Designing a minibinder against NADH-quinone oxidoreductase subunit C

The surface we want to cover on NADH-quinone oxidoreductase subunit C spans several strands, neighbouring helices and the loops around them, mixing hydrophobic patches with charged side chains. Our helical, 86-residue minibinder meets it mainly through its first and third helices.

The target sequence: METLAEIKARTETVAPGARLEIVSNGSPSQQASLRIDNEHAVEIARFLRDDPELRLDFCSNVTGVDWLDRTIKKTVKVKQVVDGVEKEVDQISEEVIPGYLEAVYHLYSIARKHGPVIIRMRTADRTAETQLPSLTSIWRSAEFQEREIFDLYGIHFDGHPDLRRILMWDEFEDYPMRKDYREPDDYEYEPTPHDDVLEKAKRHYAPRPQLDGAEKITAQP

The starting binder: HDFEDYDEFLDYFEYIYFPIKIEIYRFIRKHGKDGDPEALEKLKELIIRFARRLIKQFSDLDDELEDLFITMILHLIQQLEEYFYN

The predicted pose of the binder on its target:
């Protein structure tokens, strides 16, 4: 499979004017990703799916990321008049870099048995402009997971066929995967029992034979 | 099982895959942003064990598709890493 840099270069040729960035990852996996701009997102996704060499026909995971506001300090030089003489002095200036949300898609080719290719999209902010284009028109497997990211992070996916909460109560107003979310002090807000979520997922997709003896993964370490 | 088409593959993948994601979210919410690295490693071991059981349920898969399934499930760990390291 091509490198991410080669994929970026080909994508720039197919979608002139697209704004693409290879994003490094500081985590132990160190998996780089391709950030794509929202205006060209569906066009780029279609290219990634349909290209004969890439053929990224399956999206296995959609993950949300919450990037909080950051404050940075800058030293700037300003001219002041001291005892009648103009001098340059250092001043500390603080600047707030606004945060944003991201949706991260892991893409594979079942047909060519390769991947992942990781793409990400970034919202304009964390509060007022949290929309991204839906990629469900390209990868049907993203439908359920975009709902999950909407529910947990508050990313709104434009063009999604049925964007509504899936894990939390319909009346729940917060986004529990946000980094500044605080659990209520004295209530057990178990949003959905494990078995209830499995039953909802089963009803959403066509019925399948039950997997007898399937072990559930327990999250309680 | 041999998969007859893409829709059958998708149904099996999502039916089994979704419970794993729910347990990952419950783990993240329980441990918050100050997650315990030891608890994180135990969850990774559970995901690996569950992935191996998935493979046994598809005894007719060729080795390359089997490796791809395992790889997809193991990359759910990326979701944990995005939370704790970013």
């Amino acid at each position: 499979m091509e490198t991410l840099a080669e994929i970026k270069a080909r994508t720039e040729t197919v979608a002139p004017g697209a704004r693409l960035e290879i994003v490094s990852n500081g985590s132990p996996s160190q998996q780089a990703s391709l950030r794509i701009d929202n205006e060209h997102a569906v066009e780029i996704a279609r290219f990634l799916r349909d290209d004969p060499e890439l053929r990224l026909d399956f999206c296995s995971n959609v993950t949300g990321v919450d990037w909080l506001d950051r404050t940075i300090k800058k030293t700037v030089k300003v001219k002041q008049v001291v005892d009648g003489v103009e001098k340059e002095v250092d001043q500390i200036s603080e600047e707030v870099i606004p945060g944003y949300l991201e949706a991260v898609y892991h893409l594979y080719s079942i047909a060519r048995k390769h991947g992942p290719v990781i793409i990400r999209m970034r919202t304009a902010d964390r509060t007022a402009e949290t929309q991204l284009p839906s990629l469900t028109s390209i990868w049907r497997s993203a439908e359920f997971q975009e709902r999950e990211i909407f529910d947990l992070y508050g990313i709104h996916f434009d063009g999604h066929p049925d964007l509504r909460r899936i894990l939390m109560w319909d009346e729940f107003e917060d986004y529990p995967m946000r980094k500044d979310y605080r659990e209520p002090d004295d209530y057990e807000y178990e949003p959905t029992p494990h078995d209830d979520v499995l039953e909802k997922a089963k009803r959403h997709y066509a019925p399948r034979p039950q997997l007898d003896g399937a072990e559930k993964i327990t999250a309680q370490p | 099982h041999d998969f007859e088409d893409y829709d059958e593959f998708l149904d099996y993948f999502e039916y089994i895959y979704f419970p794993i994601k729910i347990e990952i979210y419950r783990f993240i919410r329980k441990h918050g942003k100050d997650g315990d690295p030891e608890a994180l490693e135990k969850l990774k071991e559970l995901i690996i064990r569950f992935a191996r059981r998935l493979i046994k349920q598809f005894s007719d898969l060729d080795d390359e598709l089997e490796d791809l399934f395992i790889t997809m499930i193991l990359h759910l760990i990326q979701q944990l890493e995005e939370y704790f390291y970013n």

However plausible they look, all structures and binding effects here are computed, not measured. In each round, a script makes substitutions in the binder, and we compare the result with the running best.

We begin with Y83→I and N86→M, which are predicted to be tolerated, with no clear gain. Position 83 trades a faint touch on the target's M177 and K179 for packing on T63. M86 keeps the target's W67 and adds V65, but loses a backbone hydrogen bond to K179. We stay with the starting design.

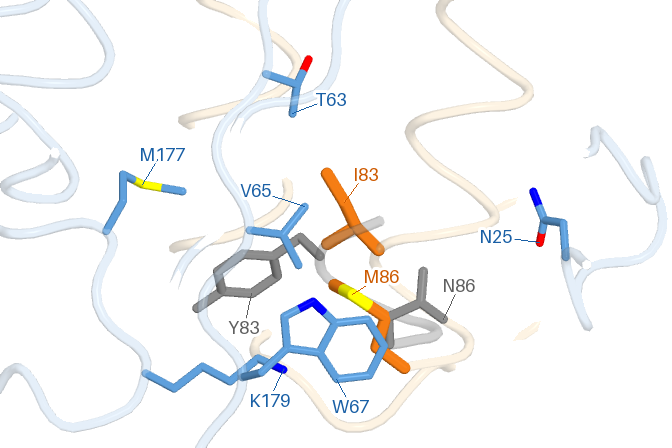
Y83→I and N86→M near the target's T63, V65 and W67, with old side chains gray, new ones orange and target residues blue. These views use one predicted model apiece and draw its polar contacts as dashes; the text goes by what most predictions agree on, which may be fewer bonds.

Round two tries F13→A with E82→Q, and predicted affinity falls. Alanine lacks the ring that rests on the target's F58 and S60, and glutamine lacks the charge that pairs with its R120. Either could matter, but no reliable pose emerges to tell us.

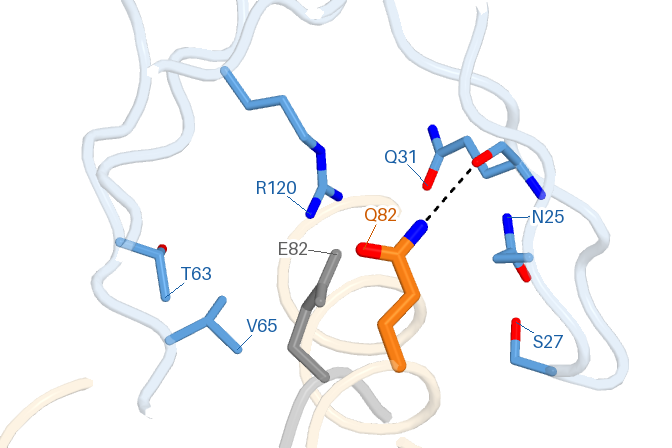
E82→Q near the target's V65 and R120.

With E14→Q, predicted affinity hardly moves. Glutamine loses the hydrogen bond to the target's Y205 but still lies against it, suggesting that this bond is dispensable here. We retain glutamate.

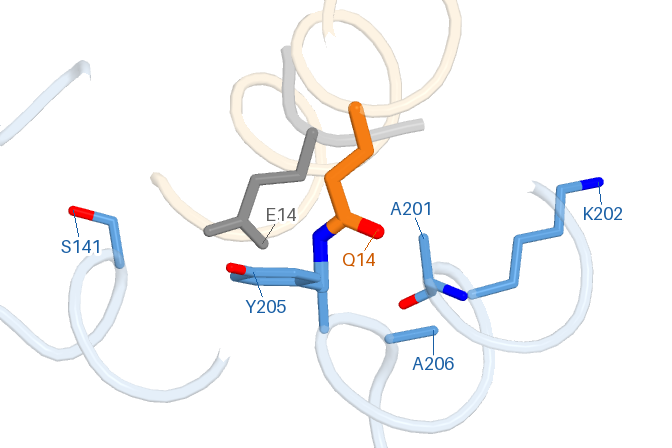
E14→Q beside the target's Y205.

Next, F13→R and D62→I are predicted to be severely damaging. The binder's D62 has no lasting contact to lose, whereas arginine would bring a charge against the target's F58. That is a possible cause, though the variant's placement is too uncertain to say.

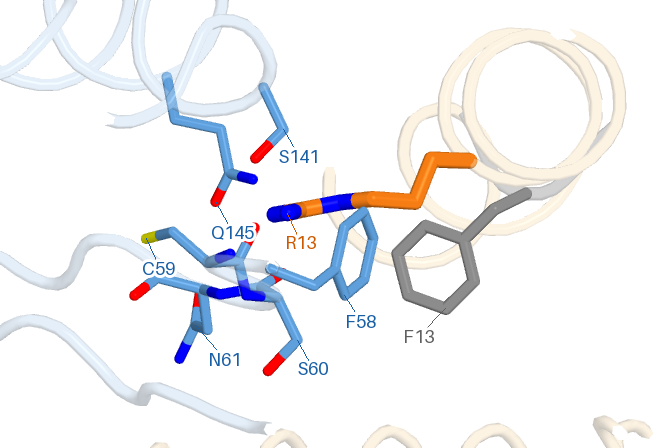
F13→R, laid onto the earlier pose, near the target's F58 and S60.

Round five pairs Y6→L with L76→F, and the modelled interface improves. As the binder shifts, position 6 moves from the target's F58 to I110, a natural partner for leucine. The larger F76 keeps the target's N61 and also reaches T63, while the binder's D11 gains a salt bridge to R140. We cannot divide the credit, and both substitutions enter the running best.

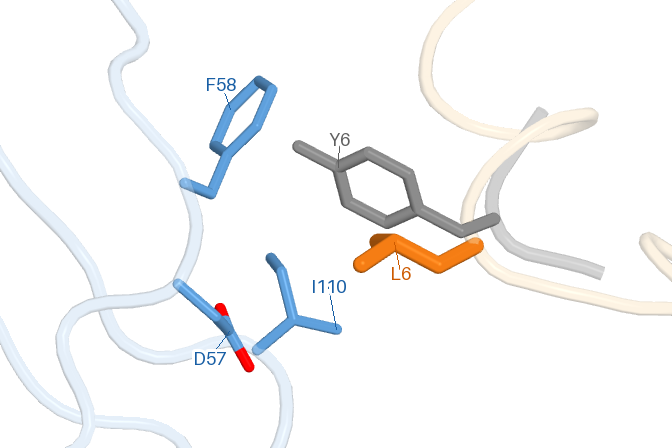
Y6→L near the target's D57, F58 and I110.

The combination of F13→Q and E81→H is computed to be unfavorable. Glutamine only grazes the target's S60, S141 and Q145, leaving F58 behind. Histidine loses glutamate's hydrogen bonds to the target's S27 and S29. Either loss could explain the decline, and we keep neither change.

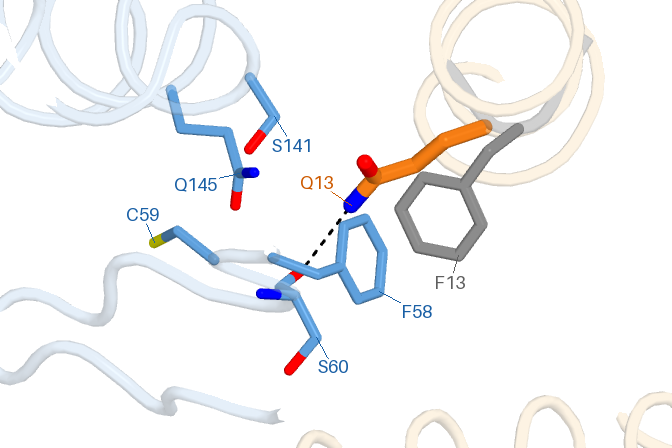
F13→Q near the target's F58, S60 and Q145.

H75→D is predicted to be tolerated. Despite a shift in pose, aspartate preserves both the hydrogen bond to the target's Y108 and the contact with P116. The ring therefore seems optional, but with nothing gained, histidine stays.

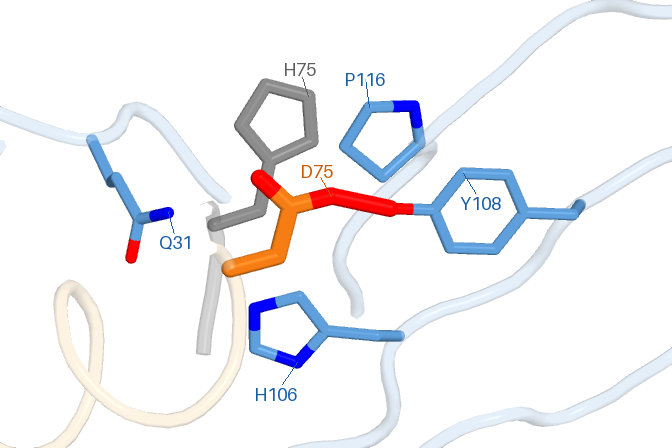
H75→D beside the target's Y108 and P116.

Under Y25→F and K33→I, predicted affinity falls steeply. The binder's Y25 lies against the target's L152 and M177, while K33 hydrogen-bonds to the backbone of Y181. Both replacements remove polar groups, but without a trustworthy pose the cause remains open.

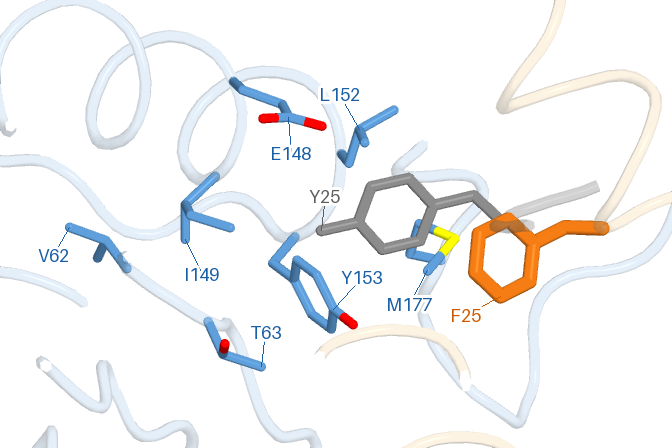
Y25→F near the target's E148, L152 and M177.

Round nine brings F50→I and E82→V, and the modelled interface deteriorates. Neither residue at position 50 engages the target steadily. Valine reaches the target's W67 but gives up N25, V65 and the R120 salt bridge. That looks costly, although an effect of I50 within the binder is also possible.

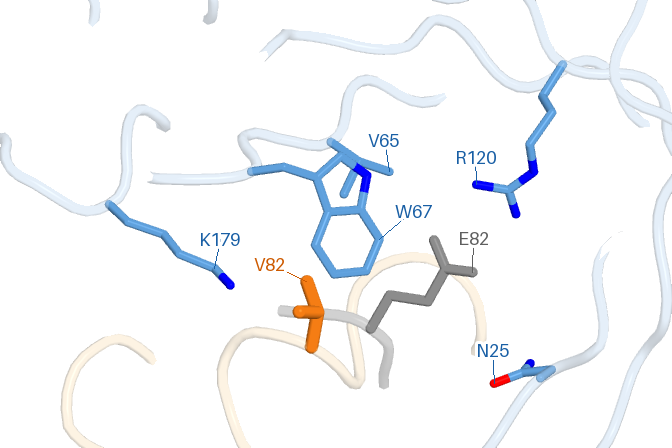
E82→V near the target's V65, W67 and R120.

Y25→H with Y83→W is computed to be about neutral. Histidine keeps the target's L152 and M177 and hydrogen-bonds to E148. Tryptophan adds the target's Y153 and a hydrogen bond to the M177 backbone. Losses elsewhere, including the binder's E81 leaving the target's S27, may offset these gains. The running best stands.

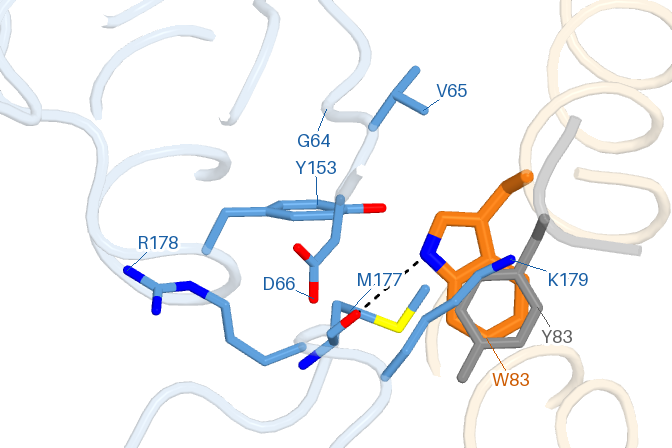
Y83→W near the target's Y153, M177 and K179.

Now take R29→L and Q78→A, together predicted to be advantageous. Leucine keeps the target's P176, a suitable nonpolar partner, but loses M177 and arginine's salt bridge to E183. Alanine lets go of the target's S29 and Q31. These losses do not explain the gain, which may come from the shifted pose: the binder's L54 and F58 now reach the target's I217 and L211, respectively. We carry both substitutions forward.

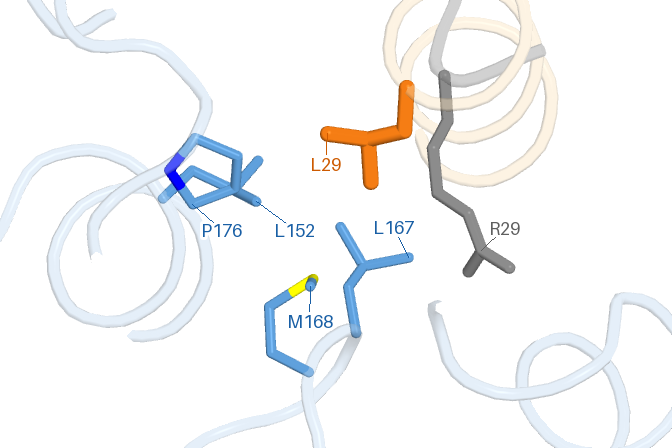
R29→L near the target's P176, with the old binder laid onto the new pose.

For F13→I with E82→A, the modelled interface deteriorates sharply, and no dependable pose is found. Branched isoleucine may be a poor stand-in for a flat ring against the target's F58 and S60. Alanine also removes an acid, although in the running best the binder's E82 only rests on the target's S27.

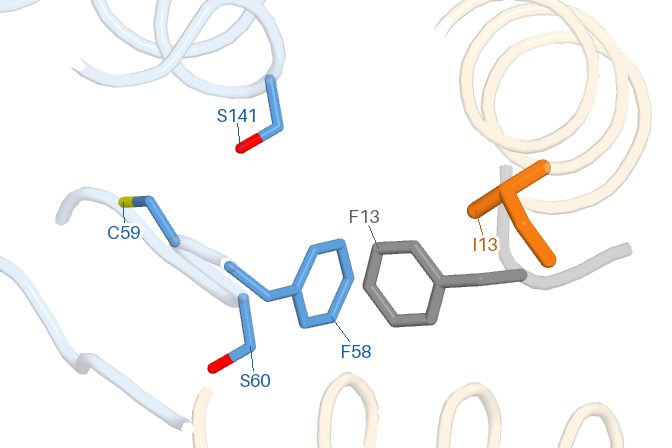
F13→I near the target's F58 and S60.

Round thirteen, Y15→N with E82→R, is computed to be strongly unfavorable. The smaller asparagine keeps the target's P207 but loses A214 and I217. Arginine reverses the charge at position 82 and leaves the target's S27, merely brushing Q30. Lost packing and altered charge may both contribute, and we discard the pair.

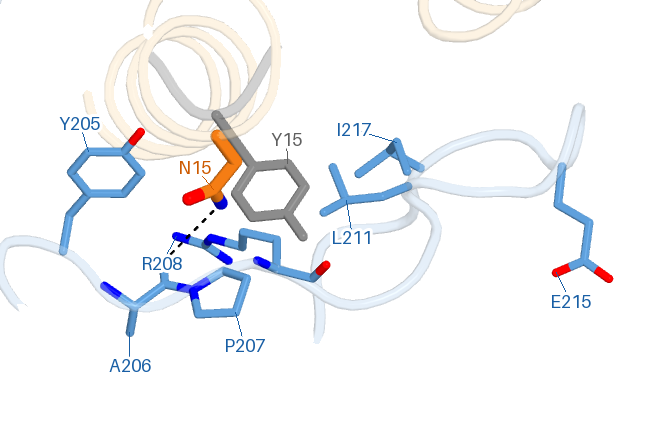
Y15→N near the target's P207 and I217.

With L29→N and F58→S, predicted affinity falls. Asparagine scarcely reaches the target's P176, and serine at the binder's position 58 loses the target's L211 and I217. Salt bridges to the target's R140 also go. Small polar side chains seem ill suited to at least one of these nonpolar contacts.

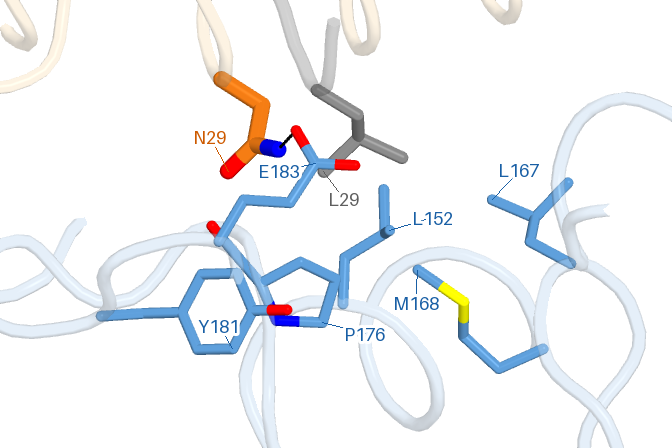
L29→N near the target's P176, Y181 and E183.

L80→Y and E82→M are predicted to be damaging. Tyrosine settles against the target's T63 and M177, and methionine moves from its S27 to V65. Yet the binder's D11 and E14 lose their salt bridges to the target's R140, which may outweigh the new packing. The running best is unchanged.

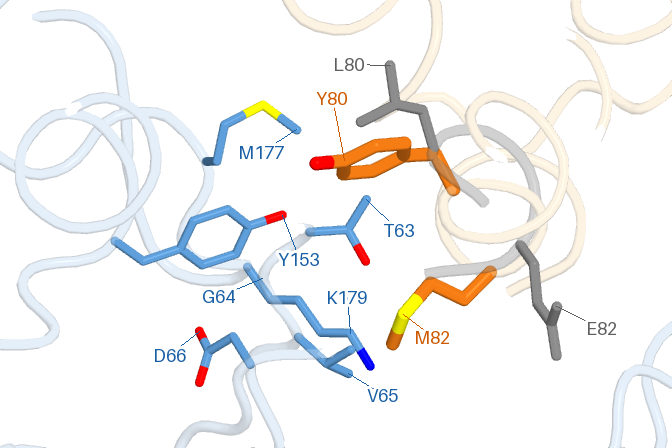
L80→Y and E82→M near the target's T63, V65 and M177.

Round sixteen makes A78→E, and predicted affinity rises. Where alanine has no stable contact, glutamate lies against the target's S29 and hydrogen-bonds to Q31, while the binder's E81 regains the S29 backbone. A longer, hydrogen-bonding side chain seems to suit this polar loop. The substitution earns the credit alone and joins the running best.

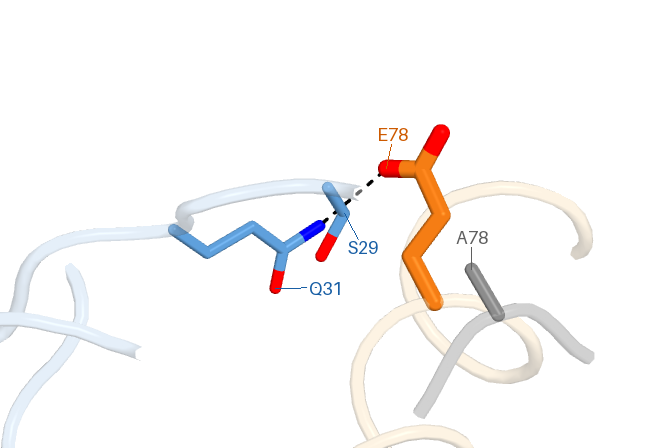
A78→E beside the target's S29 and Q31.

Then come P19→K and K33→F, and the modelled interface deteriorates badly. Position 19 moves from the target's Y205 to L198. Phenylalanine finds the target's M177 and K179, but loses P176 and lysine's hydrogen bond to the R178 backbone. The binder's D7 also loses its salt bridge to R140, so the harm may reflect a wider displacement. Neither change is kept.

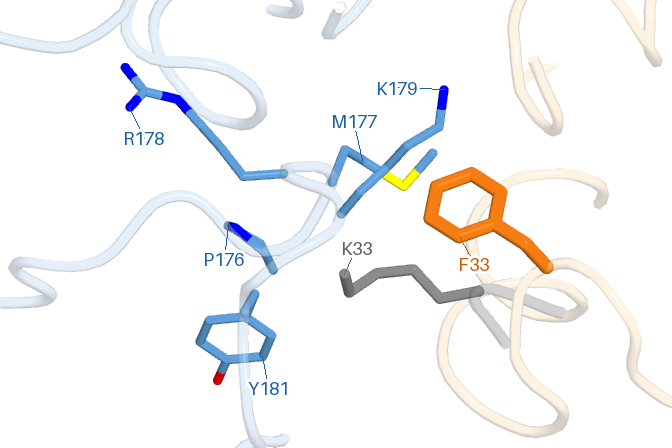
K33→F near the target's P176, M177, R178 and K179.

The overall best is thus the design from round sixteen, carrying Y6→L, R29→L, L76→F and, by way of alanine, Q78→E. Its interface is modelled with confidence, and it is predicted to bind far better than the starting design.

The final binder: HDFEDLDEFLDYFEYIYFPIKIEIYRFILKHGKDGDPEALEKLKELIIRFARRLIKQFSDLDDELEDLFITMILHFIEQLEEYFYN

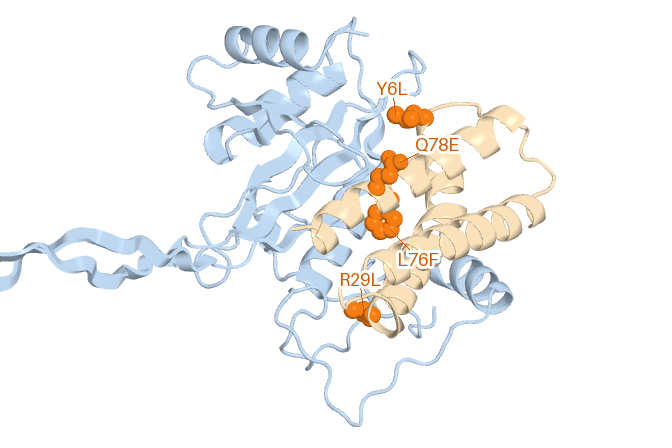
The final complex, with the target pale blue, the binder pale orange and side chains that differ from the start as orange spheres.

So what does this target want? The predictions favor hydrophobic cover for its F58 and I110, supplied by the binder's L6, F9, L10, F13 and M72, with the acids D7, D11 and E14 facing the target's R140. Further along the first helix, the binder's aromatic F18 lies against the target's F144 and Y205, K21 pairs with E148, and L29 rests on P176 and M177.

On the third helix, the predictions favor a large hydrophobic residue at 76 against the target's N61 and T63, and a hydrogen-bonding one at 75 for its Y108. Position 83 accommodates a large ring beside the target's M177 and K179. Glutamates at 78, 81 and 82 meet the target's Q31, S29 and R120, respectively, although the one at 82 also sits near the like-charged E102.

The predictions argue against replacing the binder's F13, K33 or E82: every such variant fares worse, though always alongside another substitution, so individual blame is uncertain. They also discourage trading hydrophobic contacts for small polar side chains, or adding local packing at the expense of the salt bridges to the target's R140.